Minibinder design against a Streptomyces carrier domain-containing protein

The target is a carrier domain-containing protein from Streptomyces, possibly just one domain of it. Its site is a mostly helical surface where exposed hydrophobic side chains lie among charged, largely acidic ones.

Target sequence: MQNPYQAEQIHDIVREGLAQVLGTGADEITPDATLVGDLGAESLDLVEFRFEMETKLGVALPKSNVLDQLANALGGSERLYDERGGITELAAEVLRRSAFDYTAEQVHAGLRPYEVAAAATSANWAAFTHAIFDHLPENCTECGADKAELAVSGKAVCAGCGAALEAATGDEVMAEGVRAALAALGDAQPVG

Starting minibinder, 63 residues: SFTPKQDEEAFPFLQELMKEVKKGVPKKDKDAVLFILYLVAKNTRSKEVRALARATMQVIMDQ

Predicted structure:
């Protein structure tokens, strides 16, 4: 099924969720505001934000991170980090190709893992959350309809019968993004 | 939102839960326990219940 959300709708939901968790006005949360550095989010706030979005949207946001999934895909972390513990150009490029939609300004070779974690903005989380809904089933499992719509609640439902729709999990979306990025980069990189 | 009776019952429940959490939460169970604590913190009208729920979440996260 086609994604029933416009990107801006998801962005507004993300801003409201962050505002609720952080106790701030949604208008203070600009697209480029980093959750950690600009908005002062701590580890507990990020856990609560994940739960708030899952409750509002009925999806599972990712629990892992791109670097950990990349390490798993490569069979270890040797290609992720340079001698000083900064991320490699390979790792940076995988991050930039992920559904977070990181820019080259945000994520580049040499950043430490904690700097990568701290780079995420409200726009990055909105882009990922929107991308989850690109992974709806082709047809409703209850009635077979092939179109999604938004319920009054703002959740994605079957346009034919109103049944709740289940997108892929955030960890599955992230894993697919890592596989796709490695495939694209493998054509450009020498083996060994 | 919780009723006043639910808030009253929540506090001793969280005190007992905190004792169990301090013994260590198996990795496979952490997310489920965190979600329960999140729901308590979201629905309570009691500052004391909210603070204890969030403190319990922090102990799990520090493990």
């Amino acid at each position: 099924m086609q994604n029933p959300y416009q990107a801006e709708q998801i962005h507004d939901i993300v801003r409201e969720g962050l505002a609720q968790v952080l106790g701030t006005g949604a208008d203070e949360i600009t697209p480029d505001a980093t959750l950690v550095g600009d908005l002062g989010a701590e580890s507990l706030d990020l856990v609560e934000f994940r739960f708030e979005m899952e409750t509002k949207l009925g999806v599972a946001l990712p629990k892992s991170n791109v670097l950990d999934q990349l390490a798993n895909a490569l069979g270890g972390s040797e290609r992720l980090y340079d001698e000083r513990g900064g991320i490699t150009e390979l790792a940076a490029e995988v991050l930039r190709r992920s559904a977070f939609d990181y820019t080259a300004e945000q994520v580049h070779a040499g950043l430490r893992p904690y700097e990568v974690a701290a780079a995420a903005t409200s726009a990055n989380w909105a882009a990922f959350t929107h991308a989850i809904f690109d992974h709806l089933p082709e047809n409703c499992t209850e009635c077979g309809a092939d179109k999604a719509e938004l319920a009054v609640s703002g959740k994605a439902v079957c346009a034919g019968c109103g049944a709740a729709l289940e997108a892929a999990t955030g960890d599955e979306v992230m894993a697919e993004g890592v596989r796709a990025a490695l495939a694209a980069l493998g054509d450009a990189q020498p083996v060994g | 939102s919780f009723t006043p009776k639910q808030d009253e019952e929540a506090f001793p429940f969280l005190q007992e839960l905190m004792k169990e959490v301090k013994k260590g939460v198996p990795k496979k169970d952490k997310d489920a326990v965190l979600f329960i604590l999140y729901l308590v913190a979201k629905n309570t009208r009691s500052k004391e219940v909210r603070a204890l729920a969030r403190a319990t979440m922090q102990v799990i996260m520090d493990q």

All structures and binding changes described here are computed predictions, not observations. Each round makes substitutions in the parent, the best binder so far.

Round 1 changes Asp31 to Trp and Tyr38 to Leu in helix 2. Asp31 pairs with target Arg50 and Lys63, Tyr38 touches target Glu48 and hydrogen-bonds to Glu52, and both rest on target Phe51. The variant scores far below the parent. It has no reliable placement, perhaps because both polar anchors are gone.

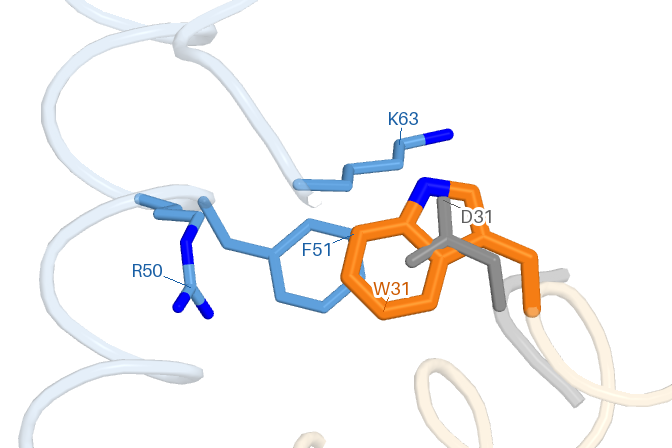
Asp31 to Trp, with the old side chain gray, the new one orange, and target Arg50, Phe51 and Lys63 blue. In every panel, a dashed line is a polar contact in that particular model; the text follows the consensus of the predictions, so the two can differ.

Round 2 changes Phe35 to Arg, Tyr38 to Phe and, in helix 3, Met61 to His. Both old aromatics lie against target Phe51, and Met61 against target Ser43 and Val47. The set is predicted to improve binding and becomes the parent. Arg35 keeps the Phe51 contact and pairs with target Glu54, despite the target's positive Arg50 nearby. Phe38 covers target Glu48, Phe51 and Glu52, while His61 hydrogen-bonds to target Ser43 and touches Leu44. Binder Met57 gains target Glu48, and binder Gln58 meets Leu44 as binder Arg54 withdraws. The new polar bonds may help, though no substitution is isolated.

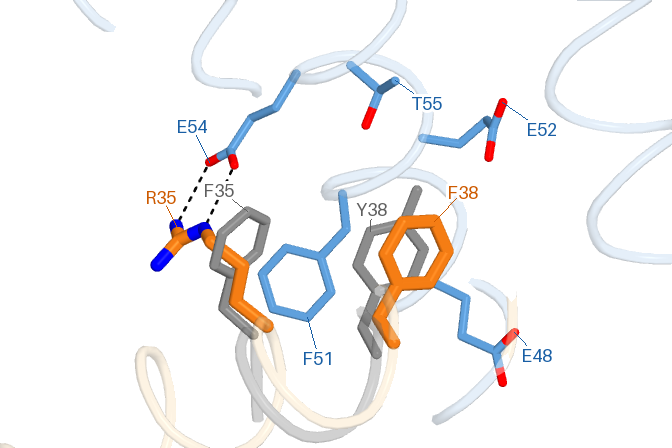
Tyr38 to Phe and Phe35 to Arg, with target Glu48, Phe51, Glu52 and Glu54.

Round 3 tries Leu34 to Val, Arg35 to His and His61 to Phe. On the target, Leu34 touches Phe51, Arg35 pairs with Glu54, and His61 bonds to Ser43. Binding is predicted to be greatly impaired. The binder moves to another surface, with His35 at target Glu176 and Arg179 and Phe61 at target Asp171, Glu172 and Ala175, suggesting that the original fit is lost.

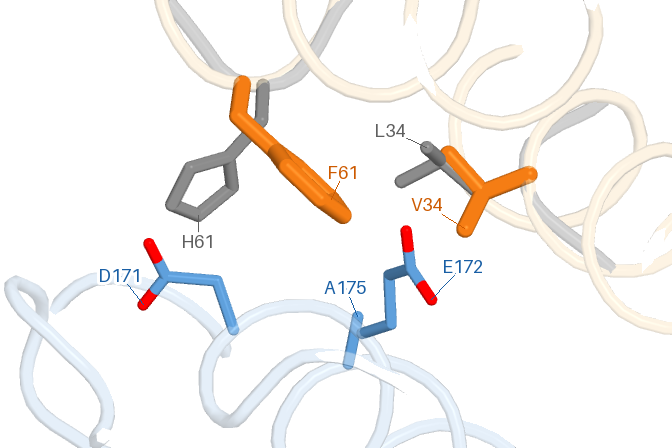
His61 to Phe and Leu34 to Val near target Asp171, Glu172 and Ala175, with the old binder laid onto the new pose.

Round 4 changes Leu34 to Met and Lys42 to Phe in helix 2, where Leu34 meets target Phe51 and Lys42 forms a salt bridge with target Glu52. The pair is predicted to be strongly deleterious. Met34 still reaches Phe51 and Phe42 lies against target Gln20 and Glu52, but binder Asp31 loses target Arg50. A neutral ring probably cannot replace the charge pair.

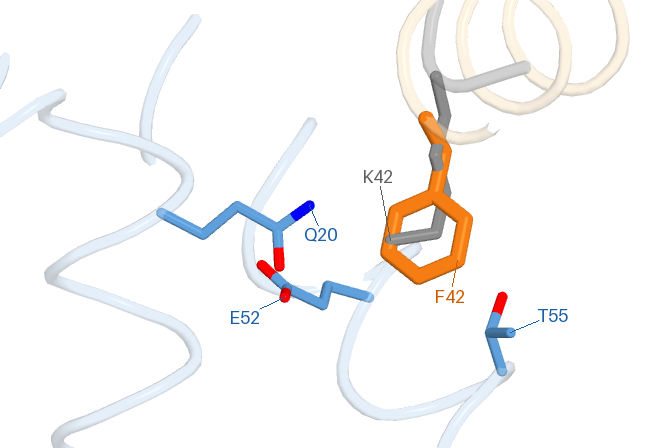
Lys42 to Phe, with target Gln20, Glu52 and Thr55.

Round 5 combines Arg35 to Glu, Phe38 to Asn and Arg54 to Tyr. Arg35 and Phe38 contact target Phe51, while Arg54 in helix 3 grazes target Leu44 and Glu48. This scores far below the parent, with no dependable pose. Likely causes are lost aromatic packing and a more negative binder facing an acidic site.

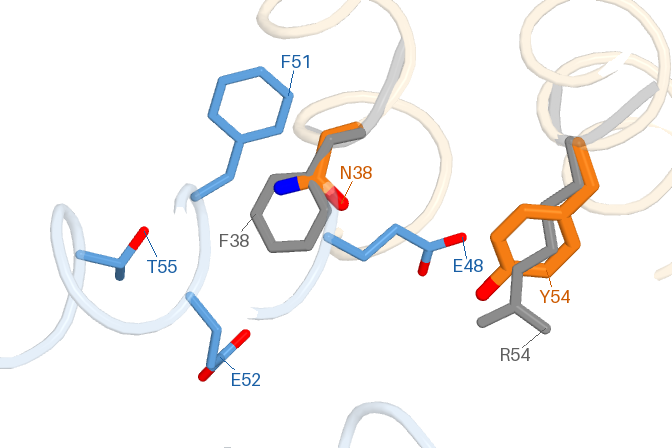
Arg54 to Tyr and Phe38 to Asn, laid onto the parent's pose beside target Glu48, Phe51 and Glu52.

Round 6 pairs Glu8 to Arg with Lys42 to Phe. Glu8 in helix 1 has no lasting target contact, whereas Lys42 bridges to target Glu52. The substitutions are predicted to impair binding severely. Arg8 stays off the interface and Phe42 only brushes target Gln20 and Glu52, which points toward the missing salt bridge.

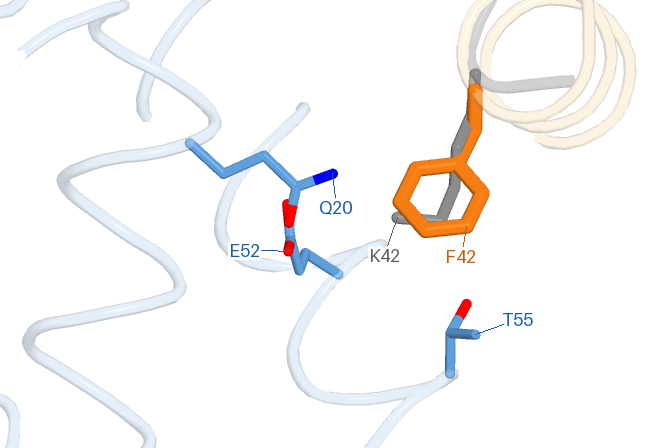
Lys42 to Phe beside target Gln20, Glu52 and Thr55.

Round 7 changes Asp31 to Glu and Lys42 to Phe, replacing the partners of target Arg50 and Glu52. The result scores far below the parent. The longer Glu31 pairs with target Lys63 instead, and Phe42 makes little contact. The new bridge apparently does not make up for those lost.

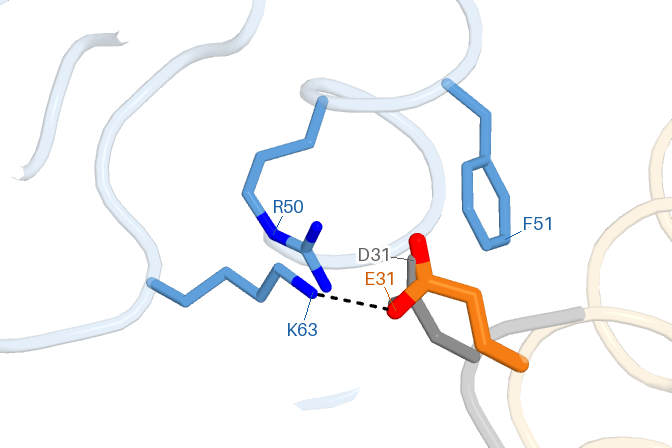
Asp31 to Glu, with target Arg50, Phe51 and Lys63.

Round 8 tries Asp31 to Gln, Leu34 to Met and Phe38 to His, all at positions touching target Phe51. The predicted effect is strongly deleterious. No convincing complex emerges, possibly because Gln lacks the charge for target Arg50 and His offers less hydrophobic surface than Phe.

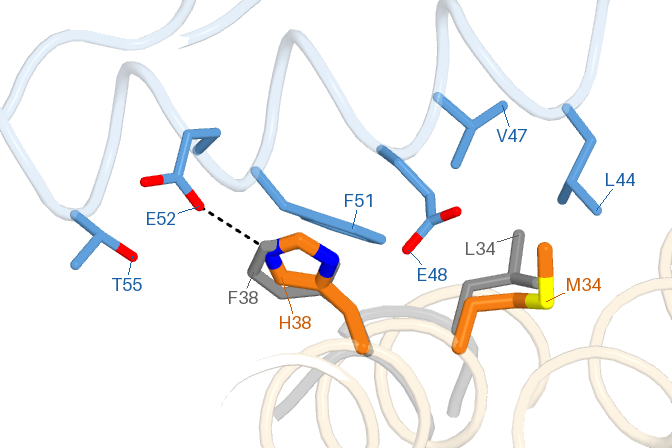
Phe38 to His and Leu34 to Met, with target Val47, Glu48, Phe51 and Glu52.

Round 9 changes Leu34 to Gln and His61 to Met. Leu34 sits on target Phe51, and His61 on target Ser43 and Leu44. The variant scores below the parent. Gln34 retains Phe51, and Met61 touches target Ser43, Leu44 and Val47 without the hydrogen bond. Binder Arg54 regains Leu44, while binder Met57 and Gln58 lose packing. The missing bond, or a polar amide against Phe51, could explain the drop.

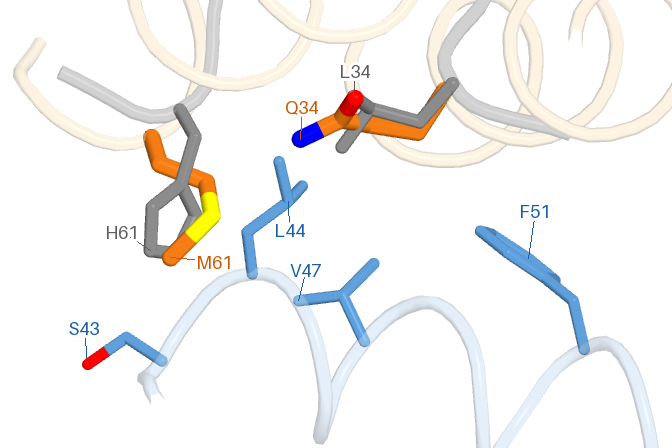
His61 to Met and Leu34 to Gln, with target Ser43, Leu44, Val47 and Phe51.

Round 10 combines Asp31 to Tyr, Lys42 to Asn and His61 to Trp. The old residues engage target Arg50, Glu52 and Ser43, respectively. Together these are predicted to impair binding greatly. The placement becomes uncertain, plausibly through lost charge pairs and added bulk.

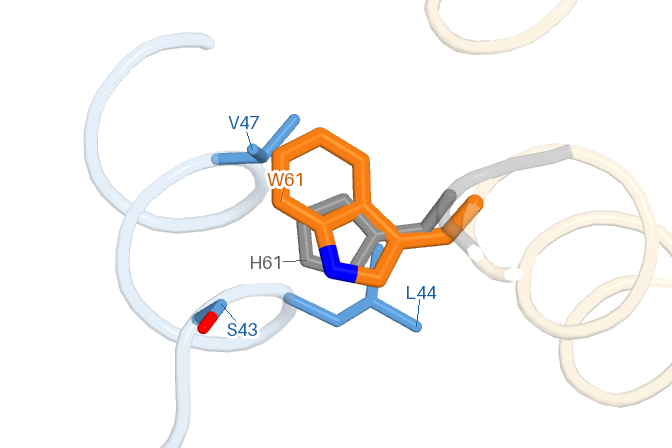
His61 to Trp, with target Ser43, Leu44 and Val47.

Round 11 changes Phe38 to Tyr and Lys42 to Glu, both in contact with target Glu52. This scores far below the parent and yields no trustworthy pose. The starting design accommodates Tyr38, so repulsion between binder Glu42 and target Glu52 is the likelier cause.

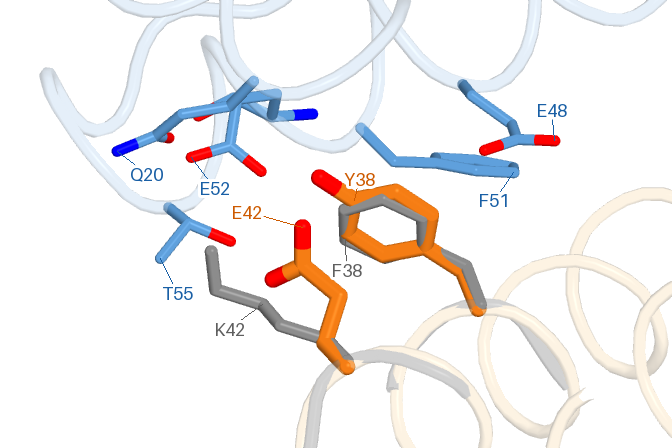
Phe38 to Tyr and Lys42 to Glu, laid onto the parent's pose near target Gln20, Glu48, Phe51 and Glu52.

Round 12 tries Asp31 to Met, Arg54 to Leu and Met57 to Lys. Asp31 pairs with target Arg50, while Arg54 skims target Leu44 and Glu48 and Met57 presses against them. The set is predicted to be highly deleterious. The binder cannot be placed reliably, perhaps because it loses a salt bridge and brings a charge against Leu44.

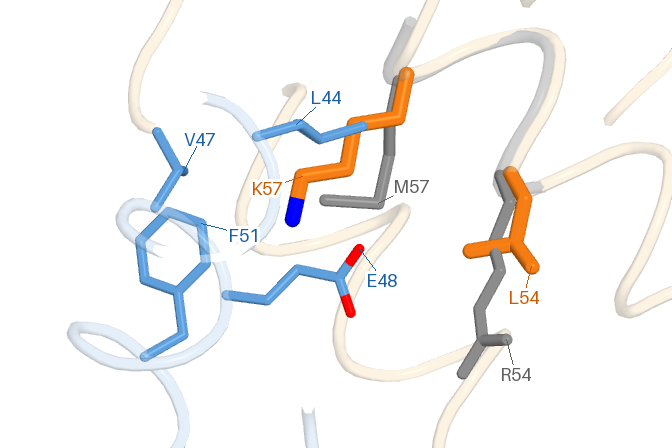
Met57 to Lys and Arg54 to Leu, laid onto the parent's pose by target Leu44, Val47, Glu48 and Phe51.

Round 13 changes Asp31 to Pro, Arg35 to Trp and Met57 to Trp, at positions contacting target Arg50, Glu54 and Leu44, respectively. Predicted binding is severely impaired, and the pose is unresolved. Broken salt bridges, crowding by tryptophan and proline's restricted backbone may all contribute.

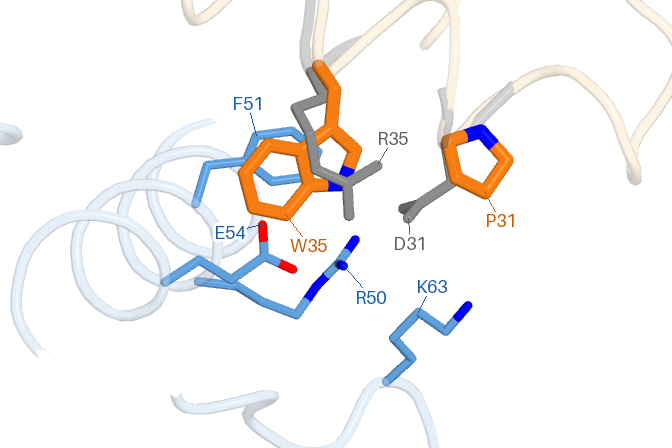
Arg35 to Trp and Asp31 to Pro, laid onto the parent's pose with target Arg50, Phe51, Glu54 and Lys63.

Round 14 changes Ala10 to Gly in helix 1 and Ala41 to Lys in helix 2. Neither alanine contacts the target consistently. The pair is predicted to be beneficial, and both substitutions are carried forward. Lys41 lies along target Glu48 and forms a salt bridge with it, and binder Arg54 returns to target Leu44. The added charge pair is the likely reason, though an indirect effect of Gly10, still off the interface, cannot be excluded.

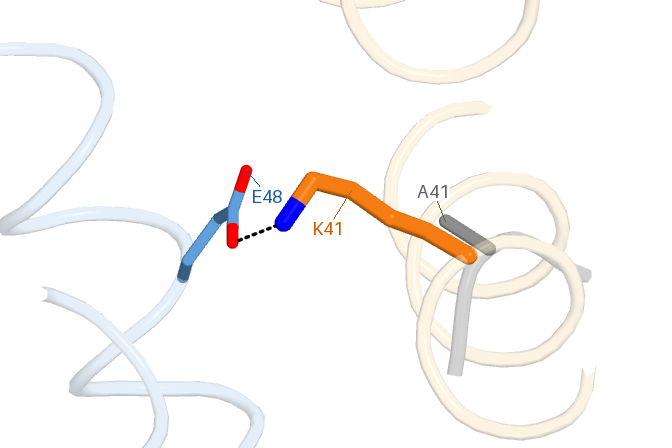
Ala41 to Lys, with target Glu48.

Round 15 changes Lys30 to Gln and Lys42 to Phe in helix 2. Lys30 has no stable partner on the target, while Lys42 pairs with target Glu52. The variant scores far below the new parent. Gln30 remains unengaged and Phe42 rests on target Gln20, again implicating the lost salt bridge.

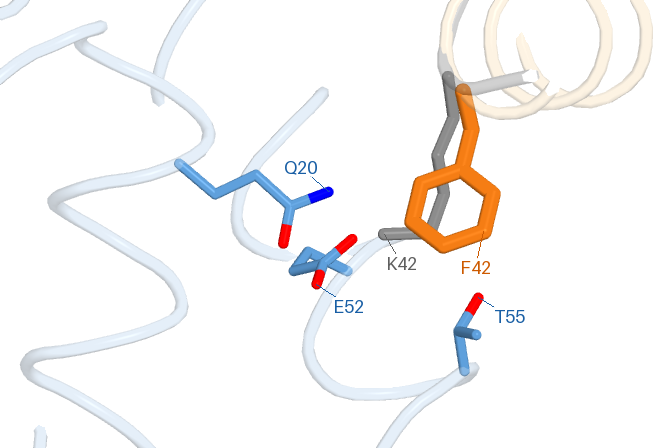
Lys42 to Phe near target Gln20, Glu52 and Thr55.

The best design comes from round 14 and scores far above the start. It carries Ala10 to Gly, Phe35 to Arg, Tyr38 to Phe, Ala41 to Lys and Met61 to His.

Final sequence: SFTPKQDEEGFPFLQELMKEVKKGVPKKDKDAVLRILFLVKKNTRSKEVRALARATMQVIHDQ

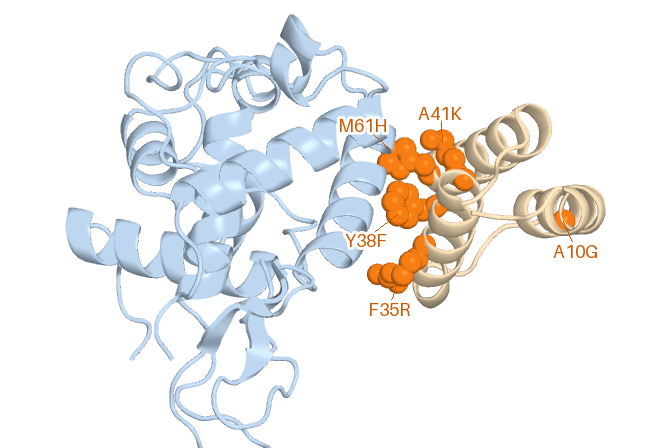
The final complex, with the target pale blue, the binder pale orange, and side chains that differ from the start as orange spheres.

The predictions favor hydrophobic packing bordered by complementary charges. On helix 2, nonpolar Leu34 and Phe38 cover target Phe51. Positive side chains at binder positions 35, 41 and 42 meet target Glu54, Glu48 and Glu52, and a short acid at 31 meets target Arg50. On helix 3, Arg54, Met57, Gln58 and His61 gather around target Leu44, with Arg54 also bridging to target Asp45 and Glu48 and His61 hydrogen-bonding to target Ser43.

They disfavor acids facing the target's glutamates, polar replacements at binder positions 34 and 38, and bulky rings in place of salt bridges. Every variant replacing binder Asp31 or Lys42 scores far below its parent, although each also carries other substitutions, so these individual preferences remain inferences.